Scientist: A tyrosine at the end of a target helix stands out in this site, with binder side chains gathered around its ring. The target is UPF0248 protein PH1212.1, and its partner is a 71-residue minibinder.

Target sequence: MRKGTVKEVLAKIKYDPRENENDYYLIIEHRGDYGNVKKIPVNLIELGHGYFFVGETQIPYHRILKVVRKDGRVIWESRKIRK

Starting binder: QEFNAAFRIFQRHYLEAKRQGRLGRLPEFSKLTVEEIEALSPDEADLAYLYLSFKKKGELPKVIAIIEAQQ

Here is the predicted structure of the unmutated complex.
């Protein structure tokens, strides 16, 4: 399967009627923490051009490390953690 | 009813599109791929993403009605 951008992956999850956004979560860099991550259910986010929203908070896409199904399968992974 | 960031951003871009006479073009966002949305200006891409989100949730008419009522 060809790996798309994180935006393409998230857009499919959010907008494709065959997808259920409740089946997915993000792993993102935690602000100010060295190597710490945060888990955010996809059903809590909305997409934008250069960022996504979690409630009132705008988060740049580059902070996304992984997109993961709730069964544990990683469906997208940032190049910066594949080193 | 709730004024979260997504609603505020949508409202801003919706009203700009309205001012420019571009509201008739909004349904065309449903035909765009992510690549095509990303080729729009940043403001129009934000509008497109939020349009699609509200549309999928079945909230689009309600959100538009709220925005129009505040004018």
């Amino acid at each position: 399967m060809r790996k798309g951008t994180v935006k393409e992956v998230l857009a499919k999850i959010k907008y494709d009627p065959r997808e259920n956004e409740n089946d997915y979560y993000l792993i993102i860099e935690h602000r100010g923490d060295y190597g710490n991550v945060k888990k955010i259910p996809v059903n809590l986010i909305e997409l934008g051009h250069g960022y996504f929203f979690v409630g009132e908070t705008q988060i740049p896409y580059h902070r996304i490390l992984k997109v993961v199904r709730k069964d544990g399968r990683v469906i997208w992974e940032s190049r910066k953690i594949r080193k | 009813q709730e004024f979260n960031a997504a609603f505020r951003i949508f409202q801003r871009h919706y009203l700009e599109a309205k001012r420019q006479g571009r509201l008739g073009r909004l349904p065309e966002f449903s035909k765009l791929t992510v690549e095509e949305i990303e080729a729009l200006s940043p403001d129009e891409a934000d509008l497109a993403y939020l349009y699609l989100s509200f549309k999928k949730k079945g909230e689009l008419p309600k959100v538009i009605a709220i925005i129009e009522a505040q004018q």

Colleague: Every structure and binding effect we discuss is computed, not measured. That tyrosine is Tyr15, and the binder's fourth helix lies across it and the target loop from Glu46 to His49. Helix 1 reaches target Phe53 and Glu56, while helix 3 meets target Lys7 and Glu8. Each trial is compared with the reference, the best design so far.

Scientist: What does V34R with K56R do?

Colleague: The pair is expected to hurt badly. In the reference, binder Val34 rests against target Lys7 and Glu8, while binder Lys56 lies along Tyr15 and hydrogen-bonds to the target backbone at Lys14 and Asp16. The variant cannot be placed reliably, so neither arginine can be singled out.

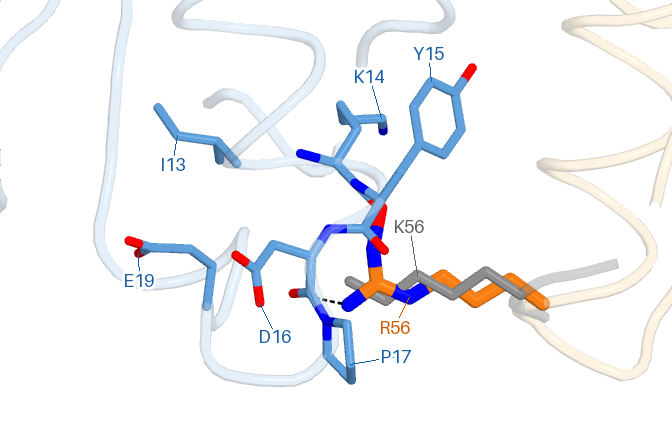
K56R, with the old side chain gray, the new one orange and target residues, including Lys14, Tyr15 and Asp16, blue. Only one of the repeated predictions is pictured each time, with dashes for its possible hydrogen bonds; the text counts only contacts that most of the models share.

Scientist: And V34T by itself?

Colleague: That is a predicted loss. Threonine keeps target Glu8 but trades Lys7 for Ala11. It replaces a methyl with a hydroxyl, which may suit the hydrocarbon stems of those charged residues less well.

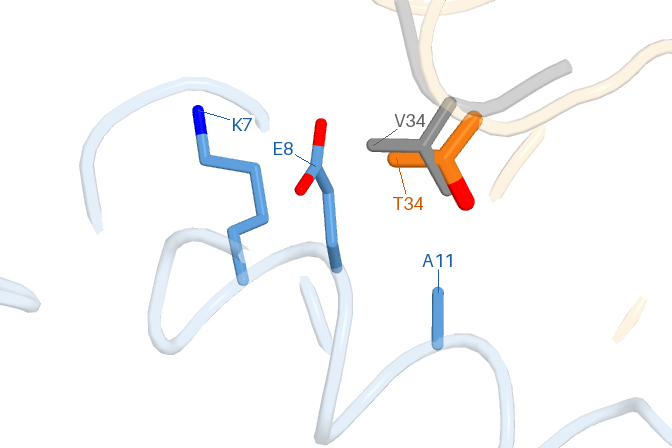
V34T beside target Lys7, Glu8 and Ala11.

Scientist: How about L40S with Y49M?

Colleague: They are predicted to be very harmful, and no dependable binding pose emerges. Binder Leu40, in a loop, only grazes target His49, whereas Tyr49 on helix 4 nestles against target Tyr15, Leu47 and Gly48. Losing that broad ring is a plausible cause, though the trial doesn't isolate it.

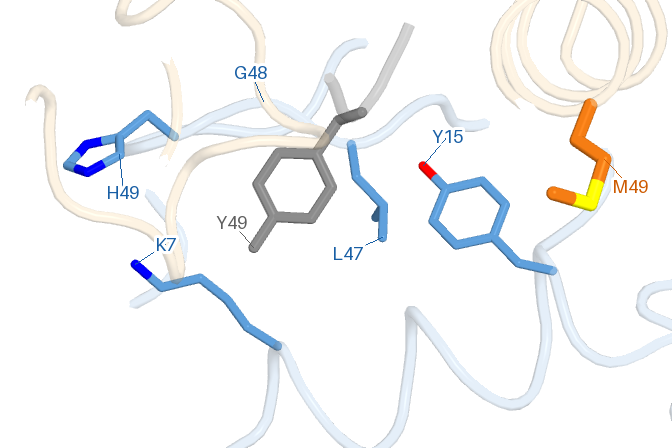
Y49M, laid onto the earlier design's pose, near target Tyr15, Leu47 and Gly48.

Scientist: What comes of E38I and L52Y?

Colleague: A large predicted loss, with the binder's placement uncertain. Isoleucine cannot keep the salt bridge from binder Glu38 to target Lys7, and tyrosine adds bulk where binder Leu52 meets target Tyr15. Either could be responsible.

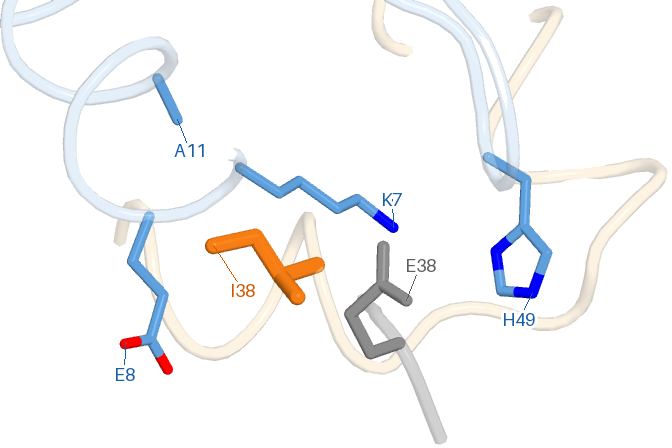
E38I near target Lys7, Glu8 and His49.

Scientist: What does L50K do?

Colleague: It is predicted to be strongly deleterious. Leu50 on helix 4 only brushes target Glu46 and Leu47, yet the lysine variant has no convincing pose. Those light contacts don't explain it; perhaps the leucine also supports the binder's own packing.

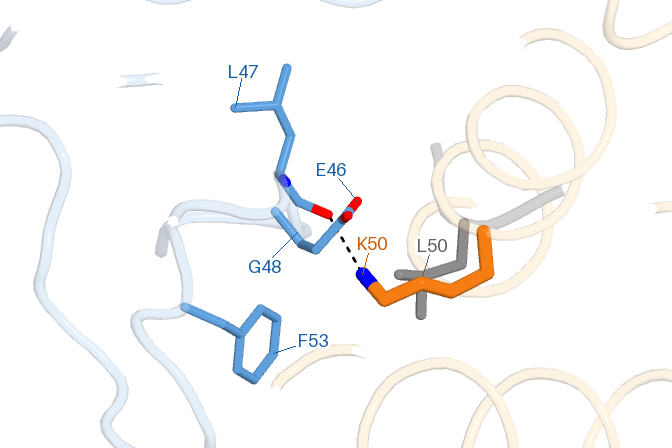
L50K beside target Glu46, Leu47 and Phe53.

Scientist: And S53M?

Colleague: It is expected to hurt greatly. Binder Ser53 hydrogen-bonds to target Glu46, and methionine leaves no trustworthy model of the complex. The missing hydroxyl, the extra length or both may be at fault.

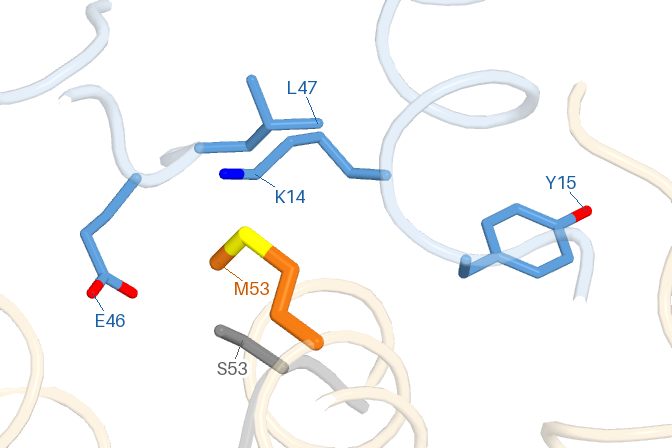
S53M near target Lys14, Tyr15, Glu46 and Leu47.

Scientist: Suppose K56E comes with K57R.

Colleague: That is a heavy predicted loss, again without a reliable pose. Glutamate cannot donate the hydrogen bonds that binder Lys56 gives the target backbone. Arginine could in principle keep binder Lys57's salt bridge to target Glu46, but their separate effects are unknown.

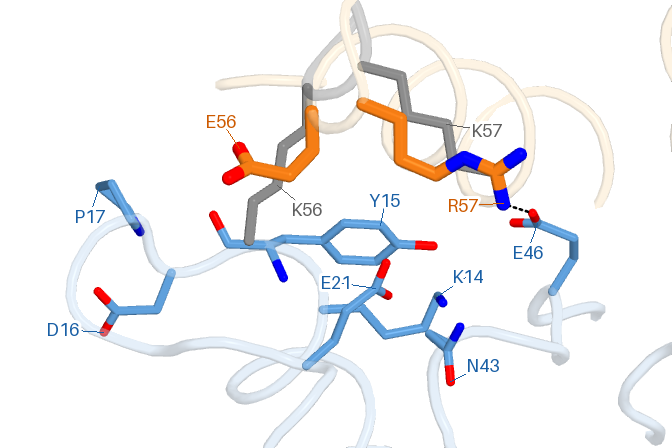
K56E and K57R among target Lys14, Tyr15, Asp16, Glu21 and Glu46.

Scientist: What about E38V with L50A?

Colleague: The combination is predicted to be harmful. Valine gives up the charge that pairs with target Lys7, and alanine shortens the side chain near target Glu46. The variant's placement is too uncertain to read new contacts.

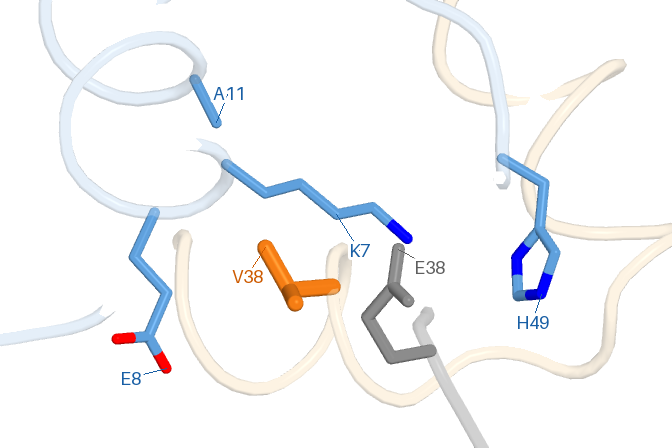
E38V near target Lys7, Glu8 and His49.

Scientist: How does I9T fare?

Colleague: It is a large predicted gain and becomes the reference. Threonine touches target Phe53 just as isoleucine does, but its neighbors on helix 1 gain contacts. Binder Asn4 meets target Gly55, binder Ala5 forms a backbone-to-backbone hydrogen bond with that glycine, and binder Ala6 reaches target Glu46. The smaller side chain may let the helix settle closer.

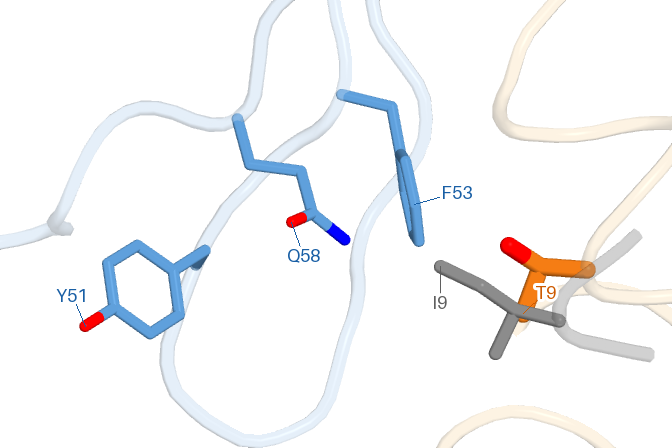
I9T beside target Tyr51, Phe53 and Gln58.

Scientist: On that background, what do A6V and S53M do?

Colleague: They are predicted to be highly deleterious, leaving no credible pose. Both enlarge small binder residues touching target Glu46, and Ala6 also touches target Phe53. Given its earlier result alone, S53M might be enough to explain this.

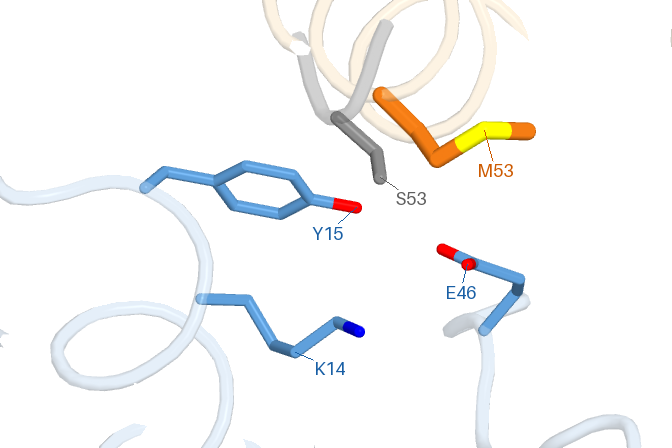
S53M near target Lys14, Tyr15 and Glu46.

Scientist: And G24D with L40K?

Colleague: These are expected to help, and both join the reference. Position 24 on helix 2 has no lasting target contact either way, and Lys40 skims target His49 as leucine does. Binder Lys57 even loses a salt bridge to target Glu21, so the contacts don't explain the gain.

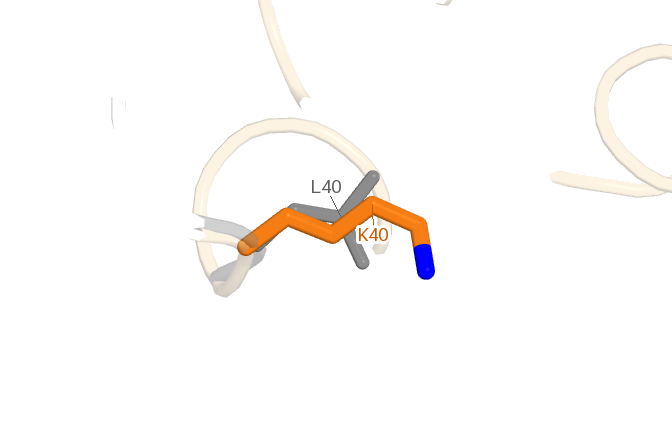
L40K, with no target residue close enough to draw.

Scientist: What happens with E38D and D46E?

Colleague: A large predicted loss, although both charges are conserved. Binder Asp38 still pairs with target Lys7. At binder position 46, glutamate keeps the hydrogen bond to target Tyr51 and touches Gly48, but drops the bond to the His49 backbone. Binder Ala45 also loses touch with that histidine. Side-chain length seems to matter here, though neither mutation is tested alone.

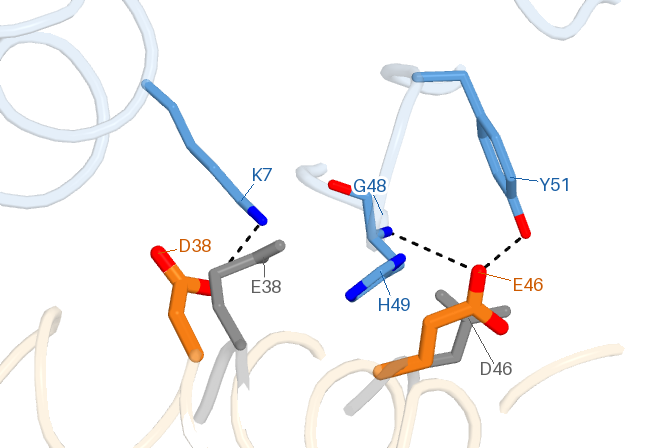
D46E and E38D with target Lys7, Gly48, His49 and Tyr51.

Scientist: What of E59K?

Colleague: It is expected to hurt. Neither side chain at this helix 5 position steadily touches the target, and binder Lys57 regains its salt bridge to target Glu21. The contacts offer no explanation.

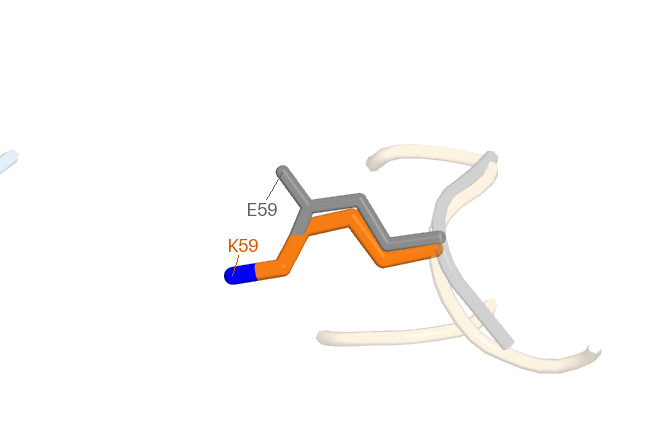
E59K, with no target residue near enough to show.

Scientist: And A6V alone?

Colleague: That is predicted to be very harmful. Valine still touches target Glu46 and Phe53, but binder Ala5 exchanges its backbone bond with target Gly55 for one to Glu56. Binder Leu50 loses target Glu46 and binder Lys56 loses target Tyr15, although binder Val34 gains target Ala11. The extra bulk probably shifts how the whole binder sits.

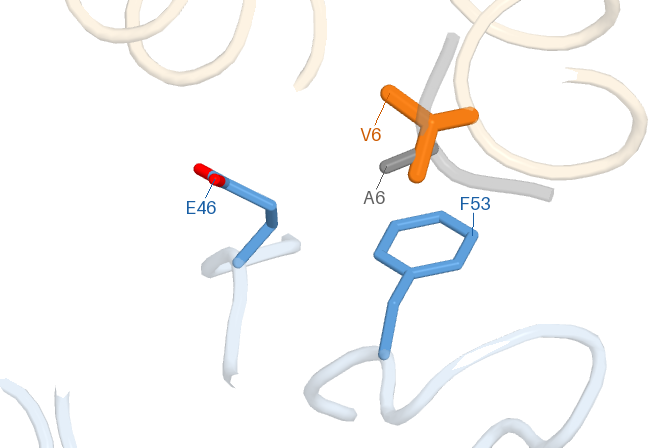
A6V beside target Glu46 and Phe53.

Scientist: How do A5L and H13N turn out?

Colleague: They are predicted to be beneficial, and both are carried forward. Binder Leu5 keeps alanine's contacts with target Phe53, Gly55 and Glu56, extends to Thr57 and Gln58, and adds a backbone hydrogen bond to Glu56. Binder position 13 makes no steady contact before or after. Leucine's wider coverage may contribute, but the gain belongs to the pair.

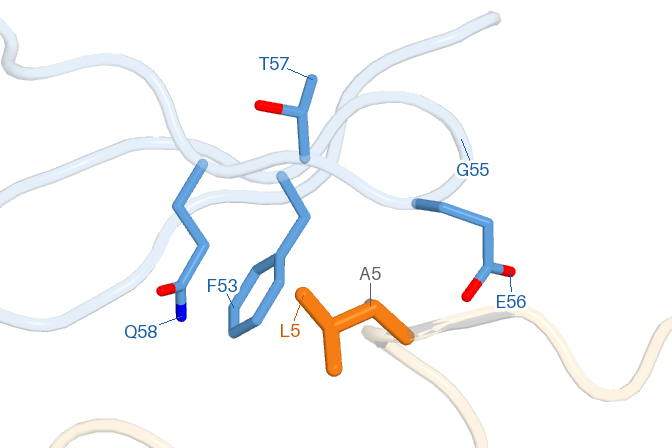
A5L with target Phe53, Gly55, Glu56, Thr57 and Gln58.

Scientist: What about V34H with K56W?

Colleague: A large predicted loss, so the reference stays. Binder His34 adds target Lys7 and Ala11 to valine's Glu8 contact, but binder Glu35 comes close to the like-charged Glu8. Binder Trp56 keeps target Lys14 and Pro17 while losing Tyr15 and the backbone bonds to Asp16 and Glu19. Binder Tyr49 also stops packing against Tyr15, and binder Leu5 loses its bond to target Glu56. Either new ring may disturb the fit.

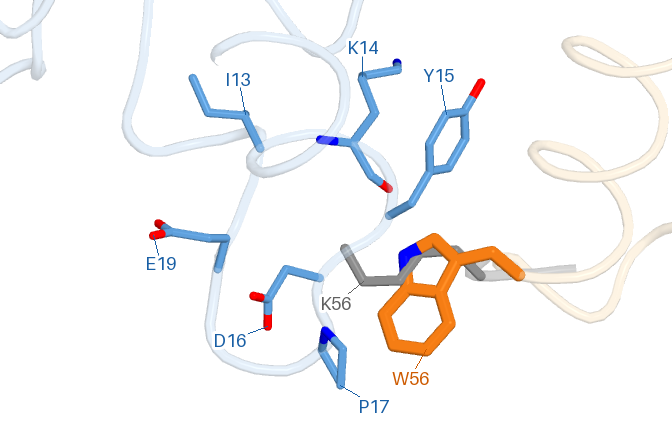
K56W near target Lys14, Tyr15, Asp16, Pro17 and Glu19.

Scientist: Which design is best overall?

Colleague: The one carrying A5L, I9T, H13N, G24D and L40K, a large predicted gain over the start, with a confidently modelled interface.

Final binder: QEFNLAFRTFQRNYLEAKRQGRLDRLPEFSKLTVEEIEAKSPDEADLAYLYLSFKKKGELPKVIAIIEAQQ

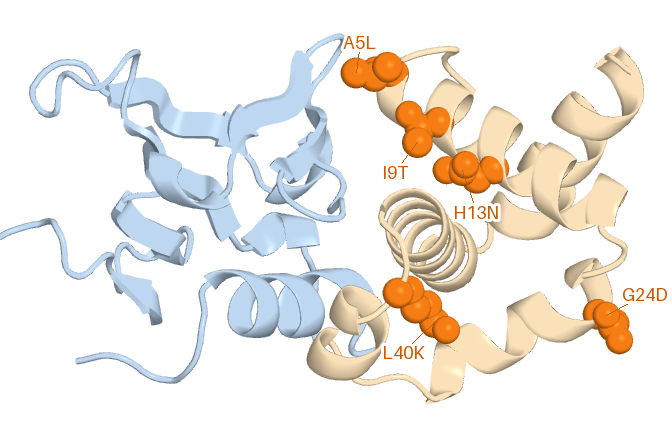
The final complex, with the target pale blue, the binder pale orange and side chains that differ from the start as orange spheres.

Scientist: So what does this target want from a binder?

Colleague: The predictions favor a first helix fitted closely around target Phe53 and Gly55, with a tiny Ala6, a compact Thr9 and, on paired evidence, a longer hydrophobic Leu5. On helix 4 they favor Tyr49 and Leu52 against target Tyr15, a nonpolar Leu50, and well-matched polar groups. These are a short Asp46 for target His49 and Tyr51, a small Ser53 and positive Lys57 for target Glu46, and Lys56 for the backbone around Tyr15. On helix 3, Val34 and an acidic Glu38 suit target Glu8 and Lys7.

They disfavor added bulk at binder positions 6 and 53, lysine at 50 or 59, and threonine at 34. Replacing binder Glu38, Asp46, Tyr49, Leu52 or Lys56 also looks risky, even with charge preserved, though that evidence comes only from paired mutations.